The nanobody covered a surface with two kinds of chemistry: a largely hydrophobic helical face and, beside it, strands and loops bearing charged and polar side chains. This surface belonged to the target, a polymerase nucleotidyl transferase domain-containing protein from Alphaproteobacteria.

Target sequence: MTRDEVVAALRLHAELFTRFGVKGASLFGSVVRDEAKPMSDVDLMVEFLPGQPGGLFRYVELKHALEGVLGRPVDLITKNNIKPRLKERILAECLPVFGDEVCEA

Starting nanobody: QVQLVESGGGLVQAGGSLRLSCAASGRISDGYLLGWFRQAPGKERDIVAAIEVSNGEPYYADSVKGRFTISRDNAKNTVYLQMNSLKPEDTAVYYCNATRMRIDGERGYSSWGQGTQVTVSS

Predicted starting complex, target first:
């Protein structure tokens, strides 16, 4: 899938993010750079509303549902779990796909 | 890396029981969720049940609550799914999964077994 195809699929299924209490979501990594290989994971950064997603089970459900939408492995990370050093790099290649802006420092 | 091997699938009549086992090799730490997914013909792969390694808390899909029980033997690094009161709609390939959240500096990890067929006849 190209960057534009990934973005289109995620936007078409935006209610999935709402169902899991996602405040905002953005792509990063090789998909954003259009350098993804056929077997590359889709890198997705999310921020949840307070008290969401409600545990590791809900997190894994979201990951699996996103993989179903994209037909590709999804490597999911929360904004709060990014170390400051890597955060600058991720934010520099961040592409919003849902909800509130998560690409801000 | 974690390798997963399922066993215990088979053919059973409706109302019967099966017990699936998933032997994990490699290190399973507190950040992992271990669980079972299933994929019926023509359908997406769906979560069935899971257990948090850190606290042993089980989770179940609504369709299996009260009929299925997930458990873990920490000493053997094995996860079990006891399936009771089986219905034809439980027919699927059942996959063991180990998933760890992506942590900064360490990528997320998800590993799947090869799957074991469960067939429930009427």
């Amino acid at each position: 899938m190209t960057r534009d195809e990934v973005v289109a699929a995620l936007r078409l299924h935006a209610e999935l993010f709402t169902r899991f209490g996602v405040k905002g979501a953005s792509l990063f990594g090789s998909v954003v750079r259009d350098e993804a290989k056929p077997m590359s994971d889709v890198d997705l950064m999310v921020e949840f509303l307070p008290g969401q997603p409600g545990g590791l089970f809900r997190y894994v459900e979201l990951k699996h549902a996103l993989e179903g939408v994209l037909g590709r492995p999804v490597d999911l990370i929360t904004k709060n779990n990014i170390k400051p050093r890597l955060k600058e790099r991720i934010l520099a290649e961040c592409l919003p796909v849902f909800g509130d802006e998560v690409c801000e420092a | 890396q974690v390798q997963l091997v399922e066993s215990g699938g088979g053919l059973v009549q409706a109302g019967g029981s099966l017990r699936l086992s998933c032997a994990a090799s490699g290190r399973i730490s507190d950040g992992y969720l271990l669980g079972w997914f299933r994929q019926a013909p023509g359908k997406e792969r769906d979560i069935v049940a899971a257990i948090e390694v850190s606290n042993g808390e089980p989770y179940y899909a609504d369709s299996v609550k009260g009929r299925f029980t997930i458990s873990r033997d920490n000493a053997k690094n094995t996860v079990y799914l006891q399936m009771n009161s089986l219905k034809p709609e439980d027919t699927a390939v059942y996959y063991c999964n180990a998933t760890r959240m992506r942590i900064d500096g360490e990528r997320g990890y998800s590993s799947w077994g090869q799957g074991t067929q469960v067939t429930v006849s009427s």

All structures and outcomes were computed by structure prediction, and none was measured. Residues are numbered sequentially along each chain, not by an antibody scheme. Each step introduced mutations into the template, the best nanobody so far, and only variants predicted to improve on it were carried forward.

## Step 1

Relative to the starting design, L33I and E52I strengthened the predicted association. Binder I33 in CDR1 kept leucine's contacts with target L56 and V60, I52 in CDR2 kept glutamate's with L56, and both reached target F57. Removing a charge from this hydrophobic patch plausibly helped. Binder R102 also gained a backbone hydrogen bond with target Y59. This variant became the template.

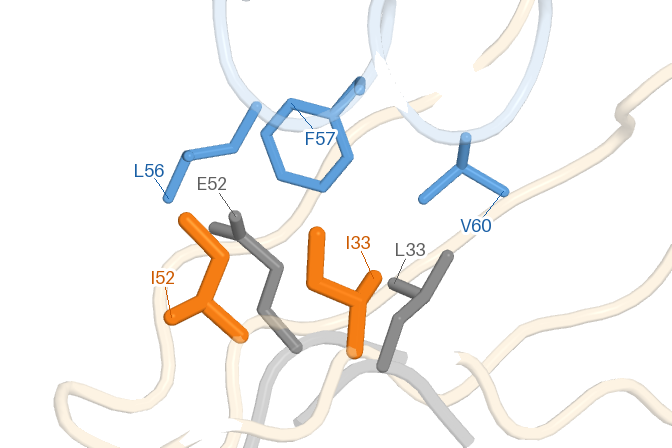
L33I and E52I near target L56, F57 and V60, with old side chains gray, new ones orange and target residues blue. These views use one predicted model apiece and draw its polar contacts as dashes; the description keeps to bonds found in a majority of the models.

## Step 2

The variant carrying G31N, Y59F, I103H and G105E gained greatly in predicted strength and became the template. In CDR3, E105 formed a salt bridge with target R89, where glycine had only grazed K83. That charge pair was the likeliest contributor, though it was not tested alone. Binder residue 59 still lay against target F57, H103 loosened its contact with target N81, and residue 31 remained without a stable partner.

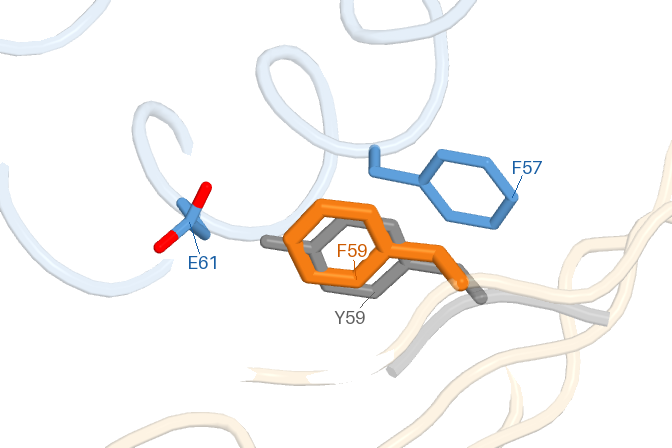
Y59F beside target F57 and E61.

## Step 3

According to the model, E57K and R107Y sharply decreased binding. Binder R107 in CDR3 had formed salt bridges with target D41, D43 and D75, an acidic cluster whose charge a neutral tyrosine could not balance. This probably mattered more than the loss of binder E57's marginal contact with target F57.

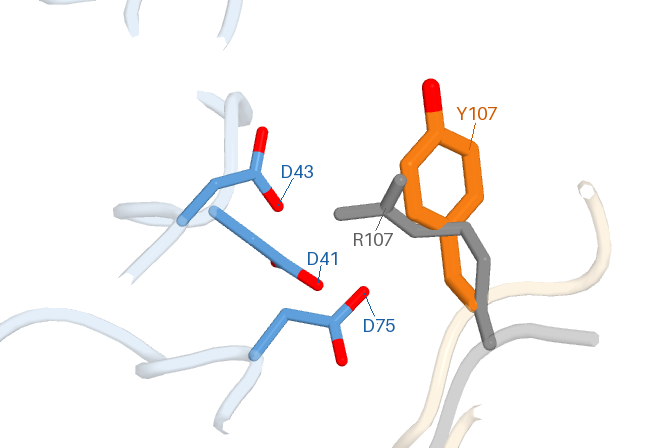
R107Y with target D41, D43 and D75.

## Step 4

I33L and D104G left the predicted hold much looser than the template's. Binder D104 had hydrogen-bonded to the backbone of target N81 and K83 and rested against K83 and L86. Glycine kept only faint contacts, perhaps because it made the loop more flexible as well as removing the side chain. Binder L33 also lost target F57.

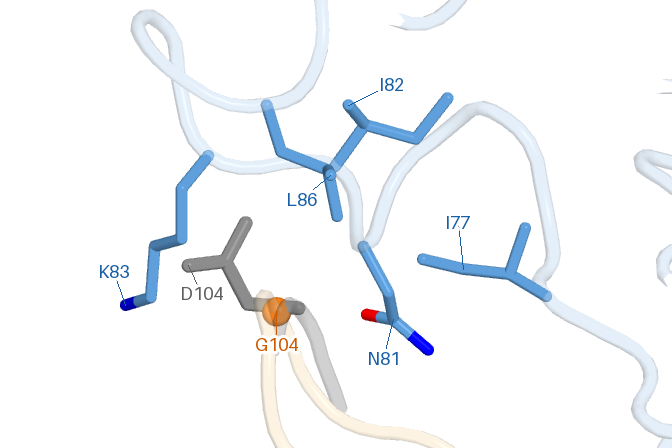
D104G near target N81, K83 and L86.

## Step 5

Judged against the template, the modelled hold with F59Y, D104H, E105S and S110T was far looser. Binder H104 still touched target K83 but lacked aspartate's hydrogen bonds, and S105 lost the salt bridge to target R89. Contacts at binder positions 59 and 110 were unchanged, pointing to the two lost acids.

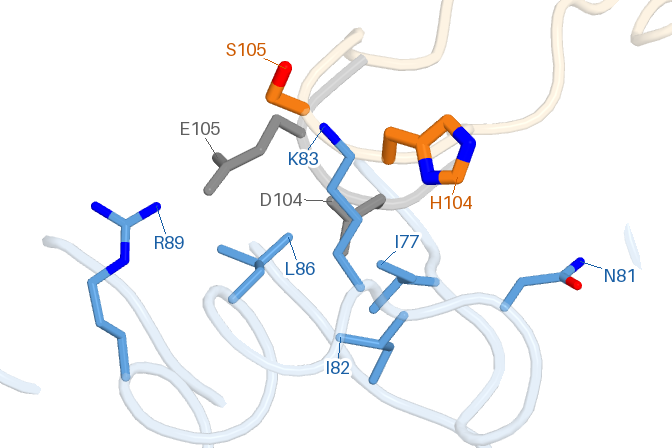
D104H and E105S near target N81, K83, L86 and R89.

## Step 6

With A50S, E105M and G108Y, predicted binding shrank drastically, and the model could not place the nanobody reliably. In the template, binder A50 had touched target F57, E105 had paired with R89, and the backbone of G108 had hydrogen-bonded to D75. Lost charge or a bulky ring in place of glycine might have been responsible.

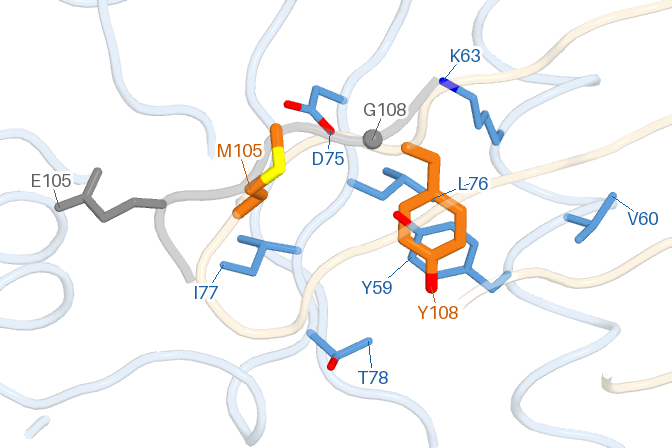
G108Y and E105M, laid onto the earlier design's pose, with target Y59, K63 and D75.

## Step 7

Relative to the template, E57I and E105D weakened the predicted association. The shorter binder D105 still paired with target R89, and binder I57 brushed target F57 as glutamate had. The contacts did not explain the decline.

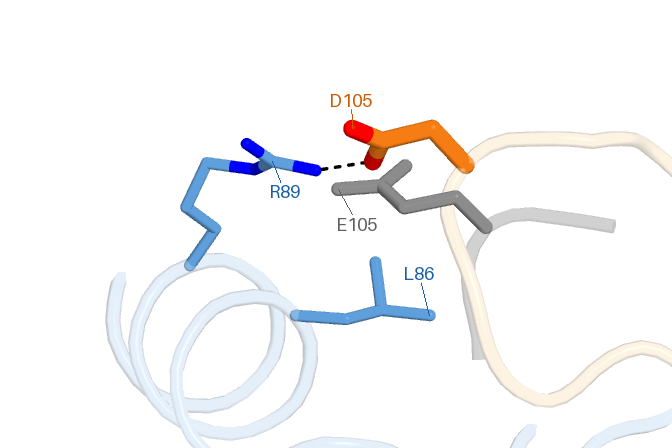
E105D with target L86 and R89.

## Step 8

The variant combining I33L, D104G and S110T lost much of the template's predicted strength and had no dependable pose. It repeated the mutations of step 4, which had cost hydrogen bonds to the target loop and a contact with target F57. Binder S110 had only skimmed target K63.

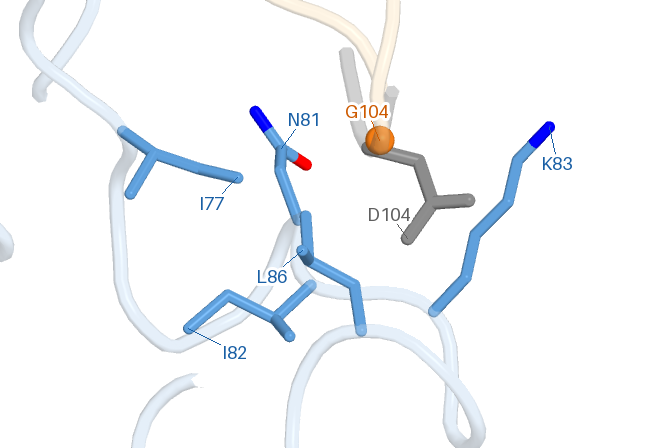
D104G beside target N81, K83 and L86.

## Step 9

In the model, F59Y and T99E greatly decreased binding. Binder T99 in CDR3 had nestled against target Y59, V60 and K63. Glutamate traded that packing for a salt bridge with K63 and a hydrogen bond to target H64, while binder R102 lost its bond to target Y59. Close fit apparently mattered more here than added polar contacts. Binder Y59 kept target F57 and added G54.

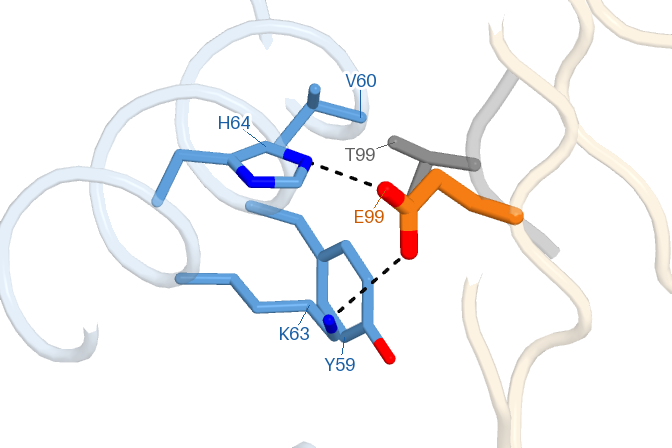
T99E among target Y59, V60, K63 and H64.

## Step 10

F59Y, M101F, H103R and S110N left the predicted hold far looser, with no reliable placement. Binder M101 had fitted against target L56 and Y59, where a rigid ring may have been harder to accommodate than flexible methionine. The four effects could not be separated.

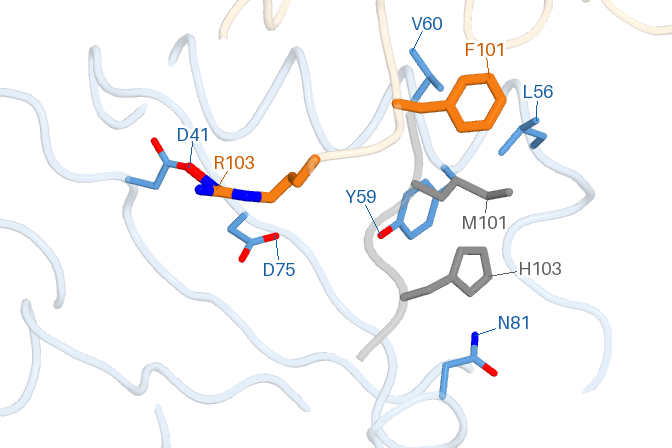
M101F and H103R with target L56, Y59 and N81.

## Step 11

Against the template, the computed hold with T99R, D104E and G108S was much looser, and the pose was uncertain. All three mutations enlarged binder residues in direct contact with the target. Arginine may also have been repelled by target K63, and even the charge-preserving D104E could have upset hydrogen-bond geometry.

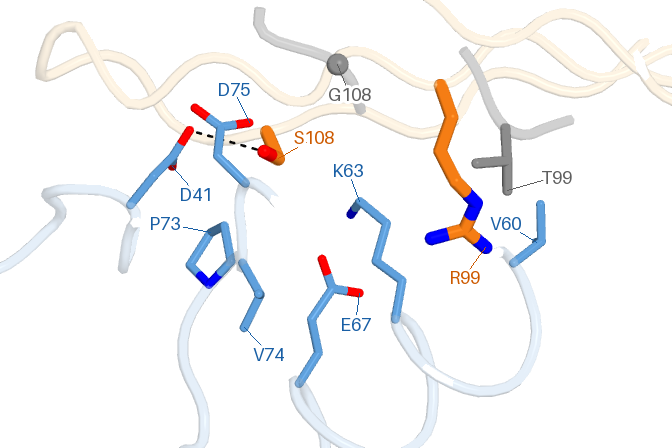
T99R and G108S near target V60, K63 and D75.

## Step 12

With F59N, D104T, R107K and G108E, predicted binding fell steeply and no trustworthy complex emerged. Lysine kept the charge of binder R107 but lacked its broad guanidinium group, while E108 introduced an acid where the backbone had met target D75. Either could have contributed, as could losing binder D104 or the ring against target F57.

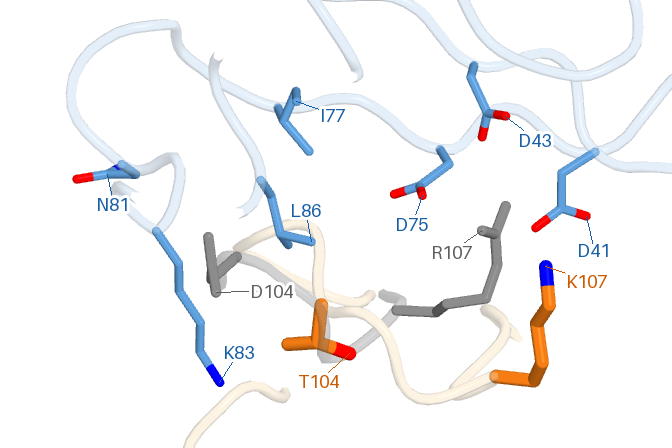
D104T and R107K with target D41, D43, D75, N81 and K83.

## Step 13

Relative to the template, A50G, N97Y and R100I greatly weakened the predicted association. Binder Y97 pressed on target V60, which asparagine had only brushed, but G50 lost target F57 and I100 lost a faint contact with target Y59. Binder I33 and T99 also shed contacts while others appeared, suggesting that the larger ring or the missing methyl had shifted the fit.

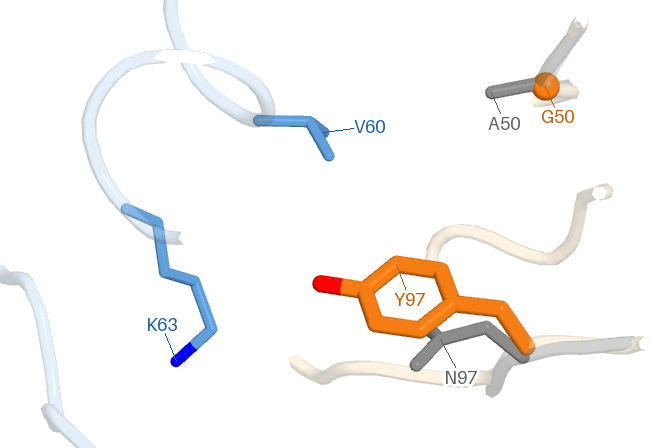
N97Y and A50G with target V60 and K63, the old binder laid onto the new pose.

## Step 14

The P58F and T99Q variant lost considerable predicted strength against the template. Binder Q99 hydrogen-bonded to target K63 but gave up target Y59 and V60, and binder I33 and F37 lost V60 too. As in step 9, a longer polar side chain seemed to disturb the helical face. Binder residue 58 remained peripheral.

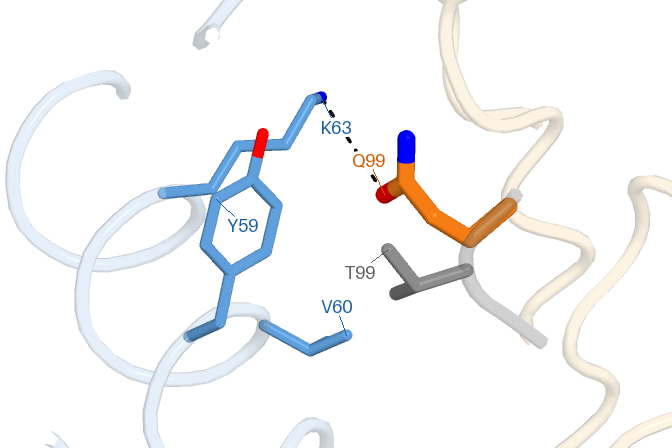
T99Q with target Y59, V60 and K63.

## Step 15

According to the model, Y32F, S54A and F59Y increased binding, and this variant became the template. Binder positions 32 and 54 had no stable target contact before or after, and either ring at binder position 59 lay against target F57, so the contacts left the gain unexplained. The result did suggest that F59Y had not driven the earlier losses.

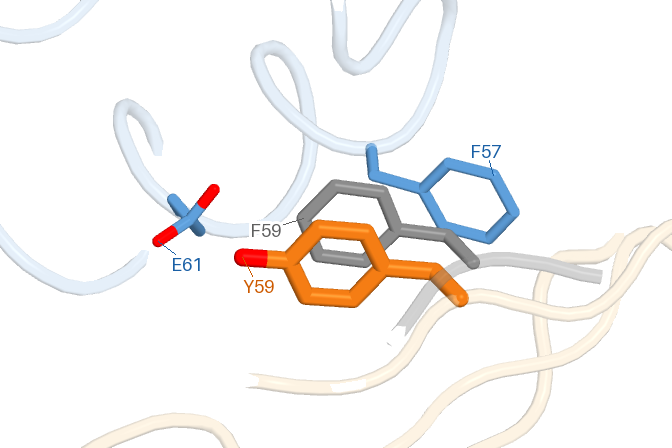
F59Y beside target F57 and E61.

## Step 16

D104G and S110T left the predicted hold much looser than the new template's. Binder G104 again lost the hydrogen bonds to target N81 and K83, whereas T110 made only glancing contacts with target K63 and E67. With binder I33 intact this time, the loss of aspartate was the more likely cause.

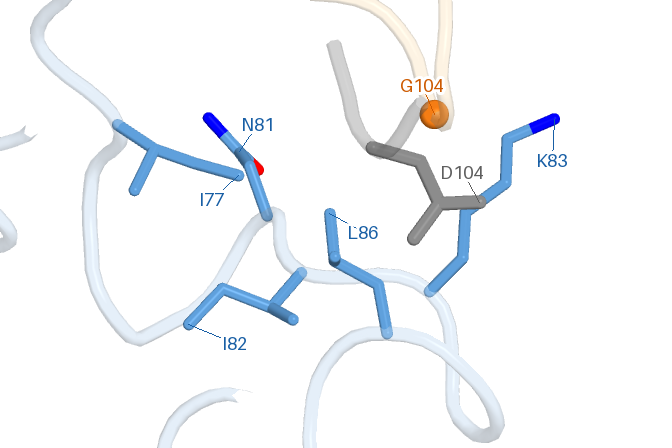
D104G with target N81, K83 and L86.

## Step 17

Judged against the template, the modelled hold with E57D, Y59F, R100L and R107Y was far looser, and no credible pose was found. Binder residues 57 and 100 had been marginal, and F59 had been tolerated before. Suspicion therefore fell on removing binder R107 from the target's three aspartates.

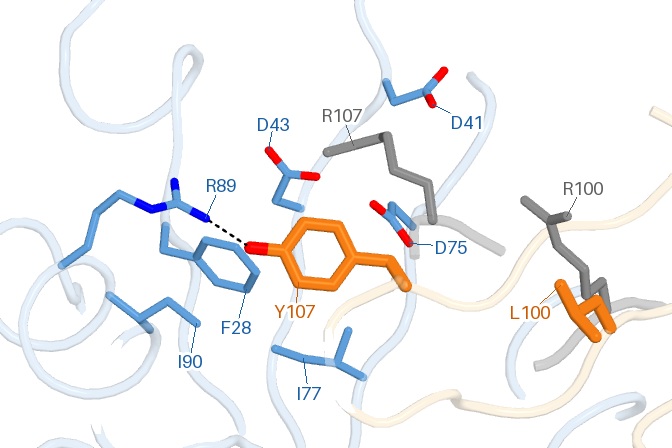
R107Y and R100L with target D41, D43 and D75.

## Step 18

For the R107Y and Y109Q variant, predicted binding shrank markedly, again without a reliable pose. Binder Y109 had made only light contact with target K63, so the lost salt bridges of binder R107 were the more plausible explanation.

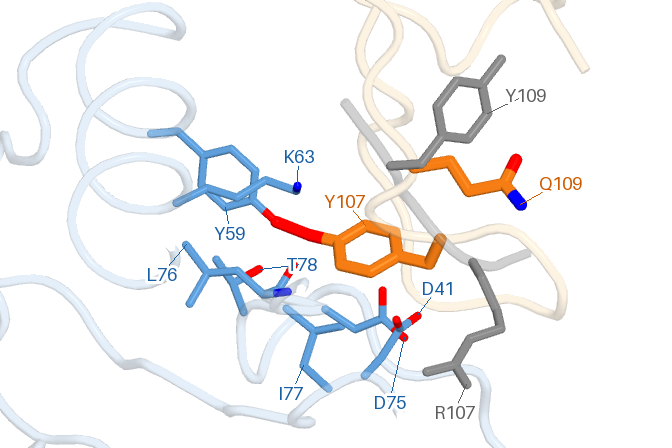
R107Y and Y109Q near target D41, K63 and D75.

## Step 19

Relative to the template, D104G and E105G greatly weakened the predicted association. Binder G104 merely grazed target K83, and G105 no longer reached target R89. Two adjacent glycines removed the acids facing this basic region and probably made CDR3 more mobile.

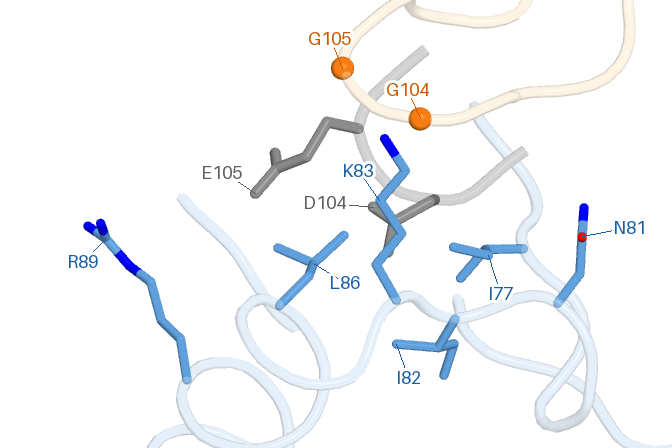
D104G and E105G near target N81, K83, L86 and R89.

## The resulting design

The best design was that of step 15, which had a confidently modelled interface and was predicted to bind far better than the start. It carried G31N, Y32F, L33I, E52I, S54A, I103H and G105E, with binder position 59 restored to tyrosine.

Final nanobody: QVQLVESGGGLVQAGGSLRLSCAASGRISDNFILGWFRQAPGKERDIVAAIIVANGEPYYADSVKGRFTISRDNAKNTVYLQMNSLKPEDTAVYYCNATRMRHDEERGYSSWGQGTQVTVSS

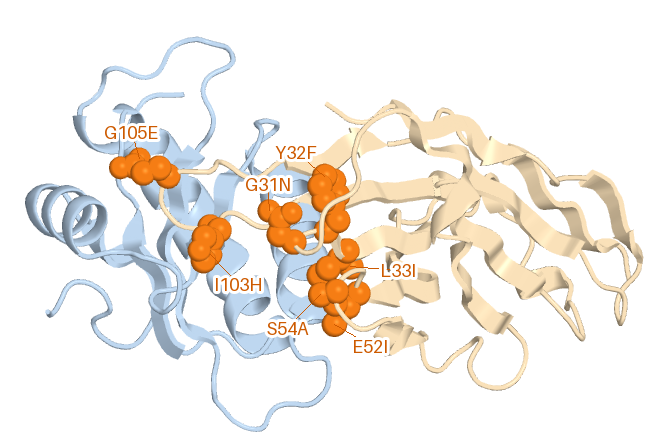
The final complex, with the target pale blue, the binder pale orange and side chains differing from the start as orange spheres.

Because mutations always came in groups, individual preferences remained inferences. Against the target helix at L56, F57, Y59 and V60, the predictions favored close hydrophobic packing: isoleucine at binder positions 33 and 52, alanine at 50, methionine at 101, a compact threonine at 99 and either aromatic ring tested at 59. Framework residues F37, R45 and W112 of the binder covered target H64.

On the polar side, they favored complementary charges in CDR3: binder R102 and R107 against the target's aspartate cluster, D104 at the backbone of target N81 and K83, and E105 opposite target R89, with glycine at 108 bonded through its backbone to target D75. The changes to avoid, according to the predictions, were replacing binder D104 or R107, removing the charge at 105, adding a side chain at 108, and lengthening residue 99, even when that created new polar contacts.